Designing a minibinder against RlpA

The target is RlpA, an endolytic peptidoglycan transglycosylase from an unclassified Roseomonas; the sequence used may represent a single domain.

Target sequence: MAVPAVLALGLVLASCGPRTPPVAPTPAVYTIGQPYSMGGLWSYPREDYGLAETGLATVLPGTGDGRRTADGETYDPALLTAQHRTLQLPAILRVTNLENGRSLSVRVNDRGPQDPGRVIGLSPRAAELLGIARGRPAQVRIEVEAEPSRALAASLARAPGEMPVS

The binder is a 79-residue miniprotein.

Starting sequence: MEFDDEYYVEVYDVELSDGKWRFYTVMVPADLEDSDAEEVVERVAEENGIEDYELIQEGYLELPDRTVRLIIFRERVED

Computed backbone of the complex, before any changes:
């Protein structure tokens, strides 16, 4: 009888199961990035595996036009992804819709959202599963899932000159 | 309430810059063992005639009464 591997959540991304015929997702590069300005405000990316925030979510565009995300992936509205202004990328976040209690793990792979009144931008698919309608702000809690995020970061190449900041 | 089995599948098509893709979100109980979850994914692929697919993402959706494991794969759609 197999002991459940609760700490090994990834089915294929962590190379835990050779039984699936895996195809690697679009490669991400571990990214912090330089301070940047968006929406008239400066943001200062930093590694933060303990981040927890509450605020309003927004829904990202429903079309995939080949745009690259900040960590080098391609934006895909059908995947469970998100934008965050300062987290290390990629990261795994748990997003809880405080209005209905639904909670979903998402991959943060991009910078934004542009509106400083929003703490996270969600792909349309993630928003749908969380019960968040386009055009209607929803109150969410976001929390970095530290263990999955560290495991993800450990599996990735790092951009030249990109060093974790304290 | 209508359940077919121990899993659900949601299917949708999306056009990306490298082609058209069909995404499958397989939803299984969160406590299903990894080998059983793999069998579900393989069965879904077989039932849909999919010979080549990419396992792209997995995640967990917590609902008021249960936790659902999500397994997302895709296939290229020919026009």
């Amino acid at each position: 009888m197999a002991v459940p591997a609760v700490l090994a959540l990834g089915l294929v991304l962590a190379s835990c199961g050779p039984r699936t015929p895996p195809v690697a997702p679009t490669p991400a590069v571990y990214t912090i990035g330089q301070p940047y300005s968006m929406g008239g405000l400066w943001s200062y990316p930093r590694e933060d595996y303990g981040l927890a925030e509450t605020g309003l979510a927004t829904v990202l565009p429903g079309t995939g036009d080949g745009r690259r995300t900040a960590d080098g992936e391609t934006y895909d509205p059908a995947l469970l992804t998100a934008q965050h202004r300062t987290l290390q990328l990629p990261a795994i976040l748990r997003v809880t819709n405080l209005e209905n209690g639904r909670s979903l793990s998402v991959r943060v792979n991009d910078r934004g959202p542009q509106d400083p009144g929003r703490v996270i931008g969600l792909s349309p698919r993630a928003a749908e599963l969380l019960g968040i309608a386009r055009g209607r702000p929803a109150q969410v809690r976001i929390e970095v899932e530290a263990e999955p995020s560290r495991a993800l970061a450990a599996s990735l190449a790092r951009a030249p000159g990109e060093m974790p900041v304290s | 309430m209508e359940f077919d089995d121990e899993y659900y599948v949601e299917v949708y098509d999306v056009e990306l810059s490298d082609g058209k893709w069909r995404f499958y979100t397989v939803m299984v109980p969160a406590d299903l063992e990894d080998s059983d979850a793999e069998e579900v994914v393989e069965r879904v692929a077989e039932e849909n005639g999919i010979e080549d697919y990419e396992l792209i993402q997995e995640g967990y959706l917590e609902l008021p009464d249960r936790t659902v494991r999500l397994i997302i794969f895709r296939e290229r759609v020919e026009d």

The site on the target includes a loop spanning D76 to L80, a strand running through S103 to S105, and a helix bearing R125, E128 and L129. Every structure and outcome described here comes from computation, so statements about binding are predictions rather than measurements. Each candidate is compared with the working design, the best sequence so far, and swaps always refer to binder residues.

1. When it comes to Y12W/Q57A, predicted binding gets much worse. In the binder's first strand, Y12 hydrogen-bonds to the backbone of target A78 and packs against A78 and R125. Tryptophan extends the packing to target P77 and P124 but forfeits that bond. In the third strand, Q57 rests on target L80 and hydrogen-bonds to its backbone, whereas alanine makes no lasting contact. The binder shifts, gaining a backbone bond from its E15 to target G64 but losing those from its Y60 to target S105. Extra aromatic surface seems not to repay the lost bonds, and the starting sequence remains the working design.

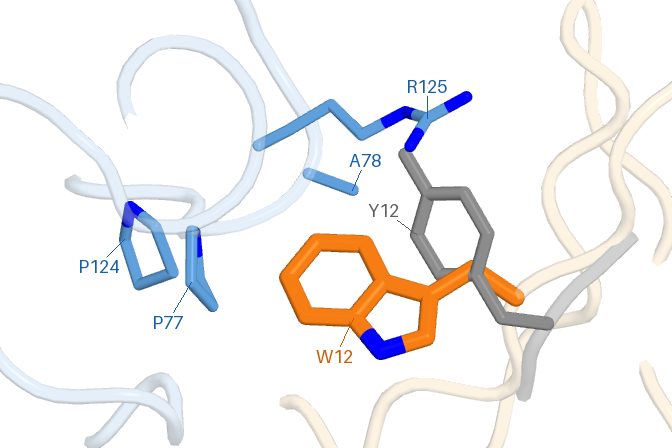
Y12W beside target P77, A78, P124 and R125, with the old binder laid onto the new pose; the old side chain is gray, the new one orange and the target's residues blue. Only one of the repeated predictions is pictured each time, with dashes for its possible hydrogen bonds; a bond that most other predictions lack is treated as absent in the text.

2. With Q57L/L61Q applied, binding is expected to be greatly reduced. Leucine cannot reproduce the side-chain hydrogen bond from Q57 to target L80, and glutamine puts a polar group where L61 lay against target L104 and L129. Either mismatch could matter, but the candidate has no reliably modeled position on the target, so its contacts cannot be read. Neither swap is kept.

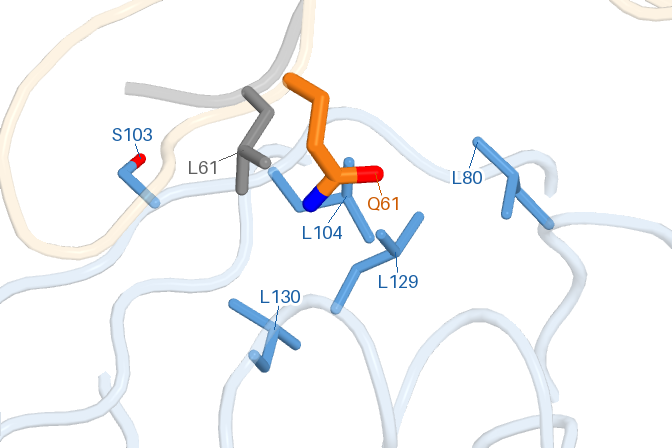
L61Q near target S103, L104 and L129, with the variant laid onto the earlier design's pose.

3. With L55I/Q57F in place, the binder is predicted to bind far worse. Its L55, in the third strand, only grazes target L11, while phenylalanine at 57 replaces a hydrogen-bonding amide with a bulky ring. Again the placement is too uncertain to interpret. The loss of Q57 is common to the candidates so far, which makes it a suspect, and the working design is unchanged.

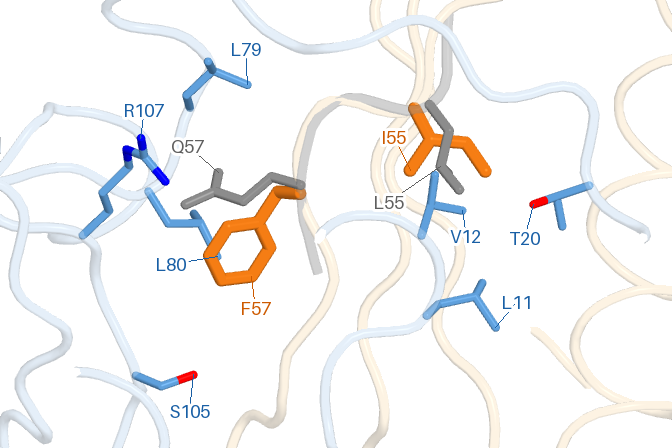
L55I/Q57F near target L11, L79 and L80, with the variant laid onto the earlier design's pose.

4. Carrying E58V/Y60F, the binder is predicted to bind less readily. Both positions lie in its third strand. E58 has no persistent partner, and valine gains packing on target L11. Phenylalanine preserves the bonds from Y60 to target S105, as expected for bonds made by the main chain. The pose moves, but these contacts do not explain the decline. The pair is dropped.

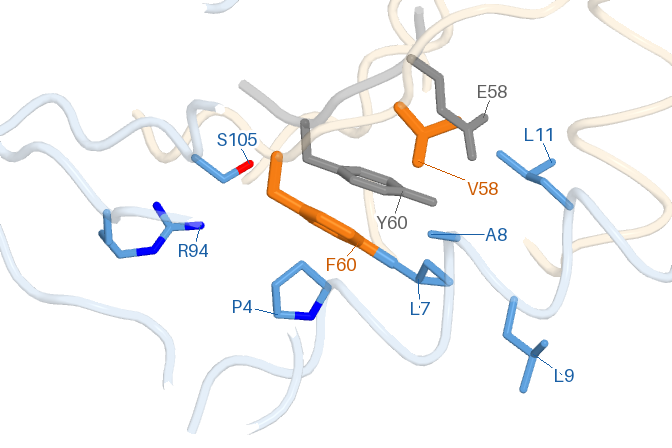
E58V/Y60F with target L11, R94 and S105.

5. D4H/I56M is predicted to be strongly affinity-enhancing. Position 4, in a binder loop, has no lasting target contact as either residue. In the third strand, I56 packs on target L79, and the longer, more flexible methionine reaches target P25 as well. The binder settles differently, bringing its L16 against target P77. Broader nonpolar packing is a reasonable explanation, although a contribution from H4 cannot be excluded. This candidate becomes the working design.

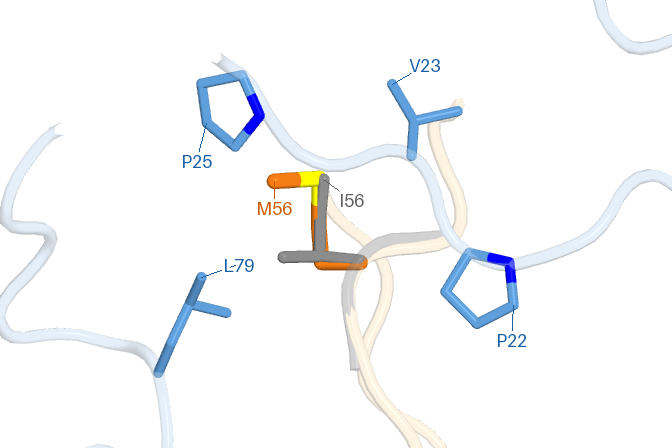
I56M with target P22, V23, P25 and L79, with the old binder laid onto the new pose.

6. For Y12F/L16Y, predicted binding gets worse. In the working design, Y12 hydrogen-bonds to target R125; phenylalanine keeps the packing on target A78 and R125 but lacks the hydroxyl. At 16, also in the first strand, tyrosine hydrogen-bonds to target D76 and touches G64 but gives up leucine's contact with P77. Binder S17 loses its backbone bond to target G64 and its packing on D65, while binder E10 packs on target R125 and nears the like-charged E128. The disturbance around 16 and 17 may outweigh the new bond. Neither swap is retained.

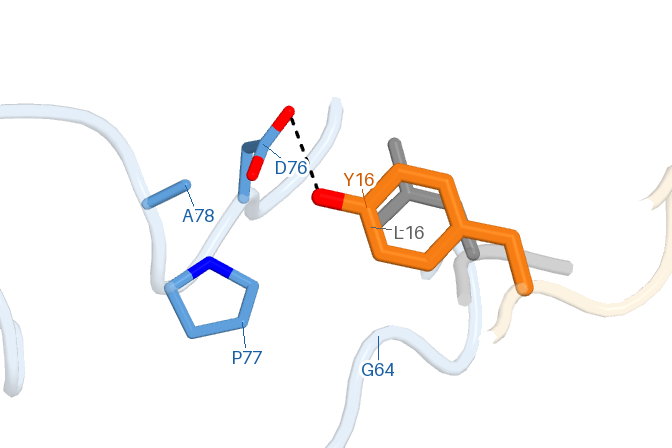
L16Y with target G64, D76, P77 and A78.

7. With M56V/R66E applied, binding is expected to be reduced. The short, branched valine still meets target L79 but no longer reaches P25. Position 66, in the binder's fourth strand, has no regular partner before or after. Its charge reversal might still act at a distance, and the altered pose puts binder E10 near target E128. The result is consistent with reach being useful at 56, and the working design keeps M56 and R66.

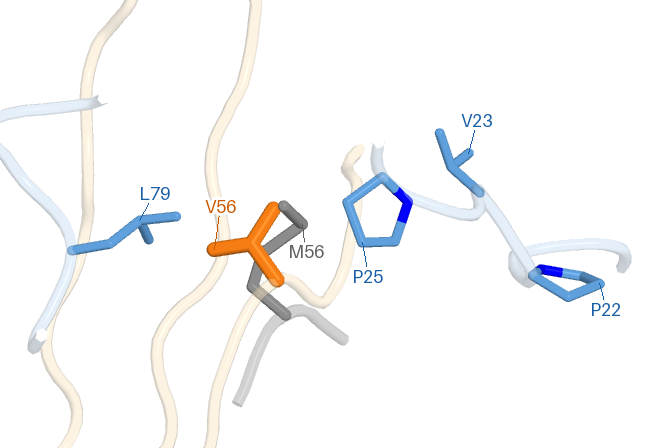
M56V with target P22, V23, P25 and L79.

8. With L61I/L63K in place, the binder is predicted to bind much worse. Both swaps lie in the third strand. Isoleucine maintains the contacts of L61 with target L104 and L129. L63 packs on target R102, but lysine fails to stay in contact, perhaps because its positive charge is unwelcome beside arginine. As the pose changes, binder E62 stops packing on target S103, and binder S17 on target D65. Both leucines stay in the working design.

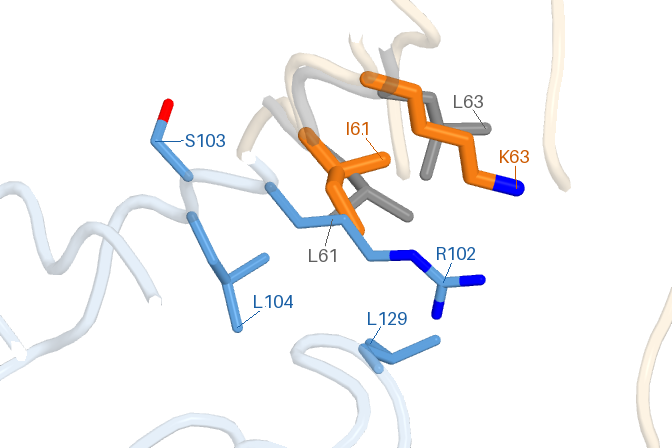
L61I/L63K with target R102, S103, L104 and L129, with the old binder laid onto the new pose.

9. Given F23A/M56L, the binder is expected to bind less readily. F23, in its second strand, covers target D76, A78 and L79; alanine merely brushes A78. Leucine at 56 retains methionine's contacts with target P25 and L79, which points to the missing ring as the likelier cause. Binder V14 also replaces L16 against target P77 in the shifted pose. The candidate is set aside.

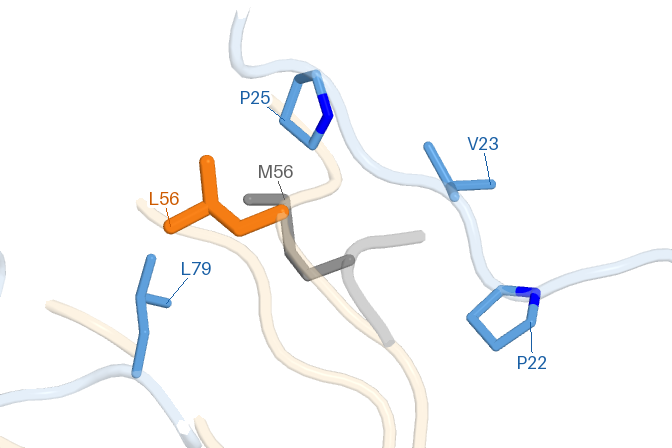
M56L with target P22, V23, P25 and L79.

10. E10R/E42D is predicted to be affinity-reducing. E10, in the first strand, forms a salt bridge with target R125, and arginine pairs with target E128 instead. In the binder's helix, E42 has no stable contact and aspartate only skims target R19. The binder moves so that its Y53 packs on target R19, but its L16 leaves target P77 and its S17 leaves target G64 and D65. The replacement salt bridge may come at the cost of those loop contacts. The working design stands.

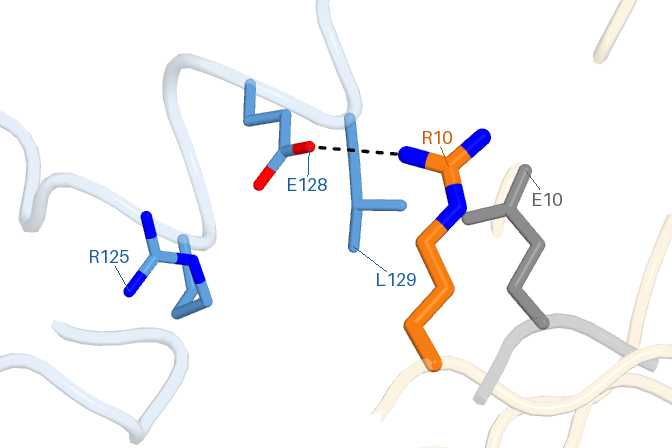
E10R with target R125, E128 and L129.

11. When it comes to F23W/Y60D, predicted binding gets far worse. Tryptophan contacts the same target residues as F23, and aspartate keeps the main-chain bonds to target S105 while adding a salt bridge to target R94. The costs appear elsewhere: binder L16 and S17 lose their hold on target P77, G64 and D65, and binder E10 approaches target E128. The larger ring or the new charge may displace the binder enough to cancel the local gain. Both swaps are discarded.

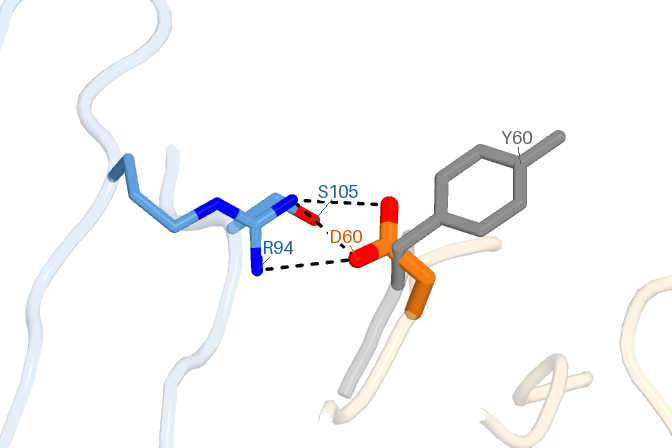
Y60D with target R94 and S105.

12. With F23I/D52L applied, binding is expected to be sharply reduced. Isoleucine packs only on target A78, leaving the D76 and L79 contacts of F23 unmade. Loop position 52 stays out of regular contact. Binder L16 also loses target D76, binder E62 stops packing on target R94, and binder E10 nears target E128. Hydrophobicity alone seems insufficient at 23, where phenylalanine's size and flat shape may both matter. Nothing is carried forward.

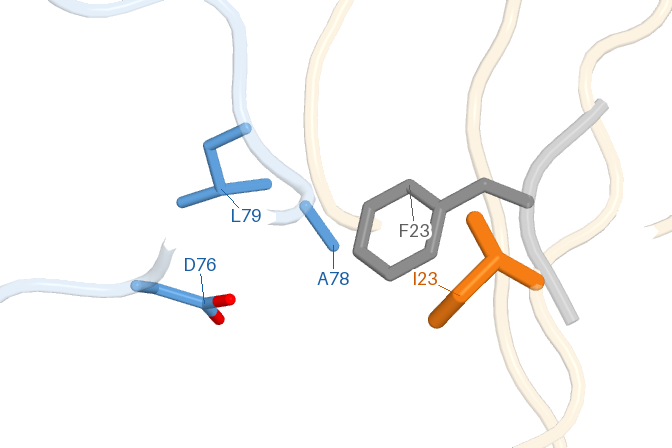
F23I with target D76, A78 and L79.

13. With L16Q/Y53S in place, the binder is predicted to bind worse. Glutamine exchanges leucine's packing on target D76 and P77 for a hydrogen bond to D76. In a binder loop, Y53 has no consistent contact, and serine just grazes target V12 and L13. As with tyrosine at 16, neighboring S17 comes away from target G64 and D65, suggesting that leucine helps seat this stretch. The working design is retained.

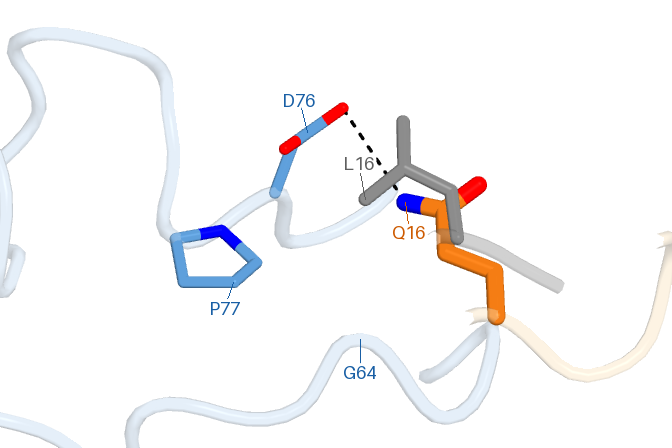
L16Q with target G64, D76 and P77.

14. Carrying D52H/Q57I, the binder is predicted to bind less readily. Histidine at 52 makes only a glancing contact with target T20, where aspartate had no steady one. Isoleucine still packs on target L80 but loses glutamine's hydrogen bond there and its contact with L79. Binder V14 gains target P77, while binder E62 stops packing on target R94 and binder Y60 loses its bonds to target S105, as it did with alanine at 57. Q57 may therefore help align the strand. The pair is not adopted.

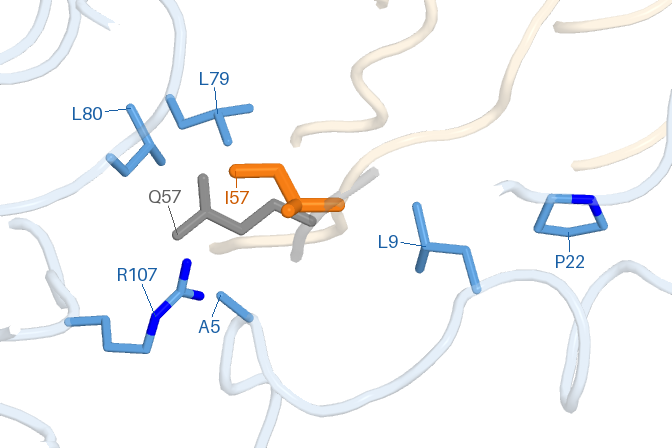
Q57I with target P22, L79, L80 and R107.

15. Y12Q/G59S is predicted to be affinity-enhancing. Glutamine barely reaches target A78 and R125, surrendering the packing and hydrogen bond of Y12. In the third strand, G59 only brushes target S105, whereas serine hydrogen-bonds to its backbone. Binder Y60 loses a bond to S105 in the adjusted pose but keeps its backbone-to-backbone pairing. The serine bond may account for the gain, though the swaps are not tested apart, and an aromatic ring at 12 appears dispensable here. This candidate becomes the working design.

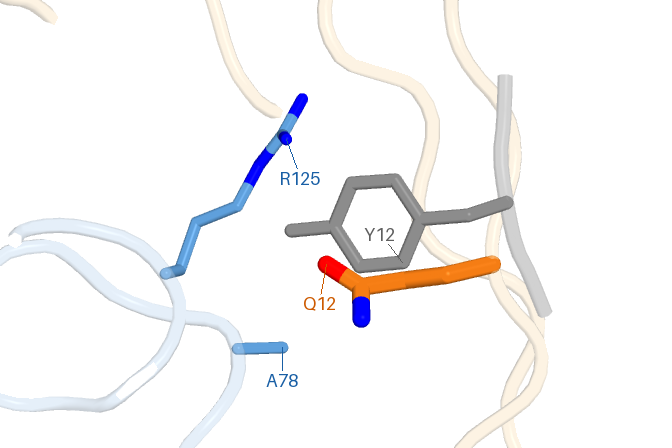
Y12Q with target A78 and R125.

The best design overall carries D4H/Y12Q/I56M/G59S. It is predicted to bind far better than the start, with a confidently modeled interface.

Final sequence: MEFHDEYYVEVQDVELSDGKWRFYTVMVPADLEDSDAEEVVERVAEENGIEDYELMQESYLELPDRTVRLIIFRERVED

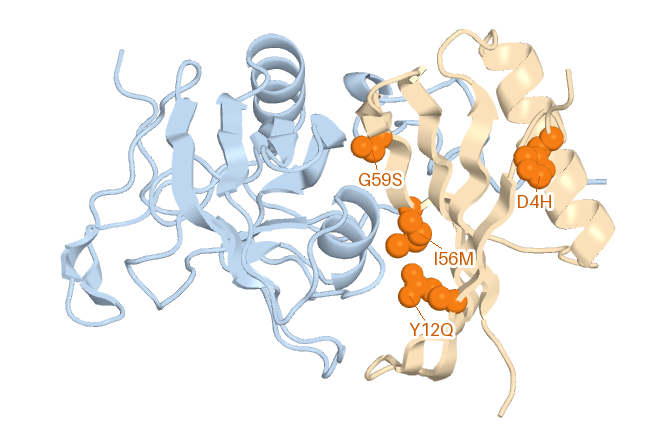
The whole final complex, with the target pale blue, the binder pale orange and the side chains that differ from the start shown as orange spheres.

The predictions favor a binder whose third strand pairs with the target's, through the backbones of binder Y60 and E62 against target S105 and S103. Along that strand they favor glutamine at 57 to bond to target L80, serine at 59 to bond to S105, leucines at 61 and 63 against L104 and R102, and an acid at 62 opposite R94. The target's D76 to L80 loop appears to want well-fitted nonpolar side chains: binder L16, F23, M56 and I72, with S17 holding target G64 and D65 nearby. Target R125 is met by the acidic E10 and the hydroxyl of T25.

Because the swaps come in pairs, the cautions are inferences. The predictions argue against replacing Q57 with a nonpolar residue, resizing F23, shortening M56 to valine, putting polar groups at 16 or 61, or placing a positive charge at 10 or 63. They also disfavor gaining a hydrogen bond or salt bridge at the expense of the binder's fit against the target's loops.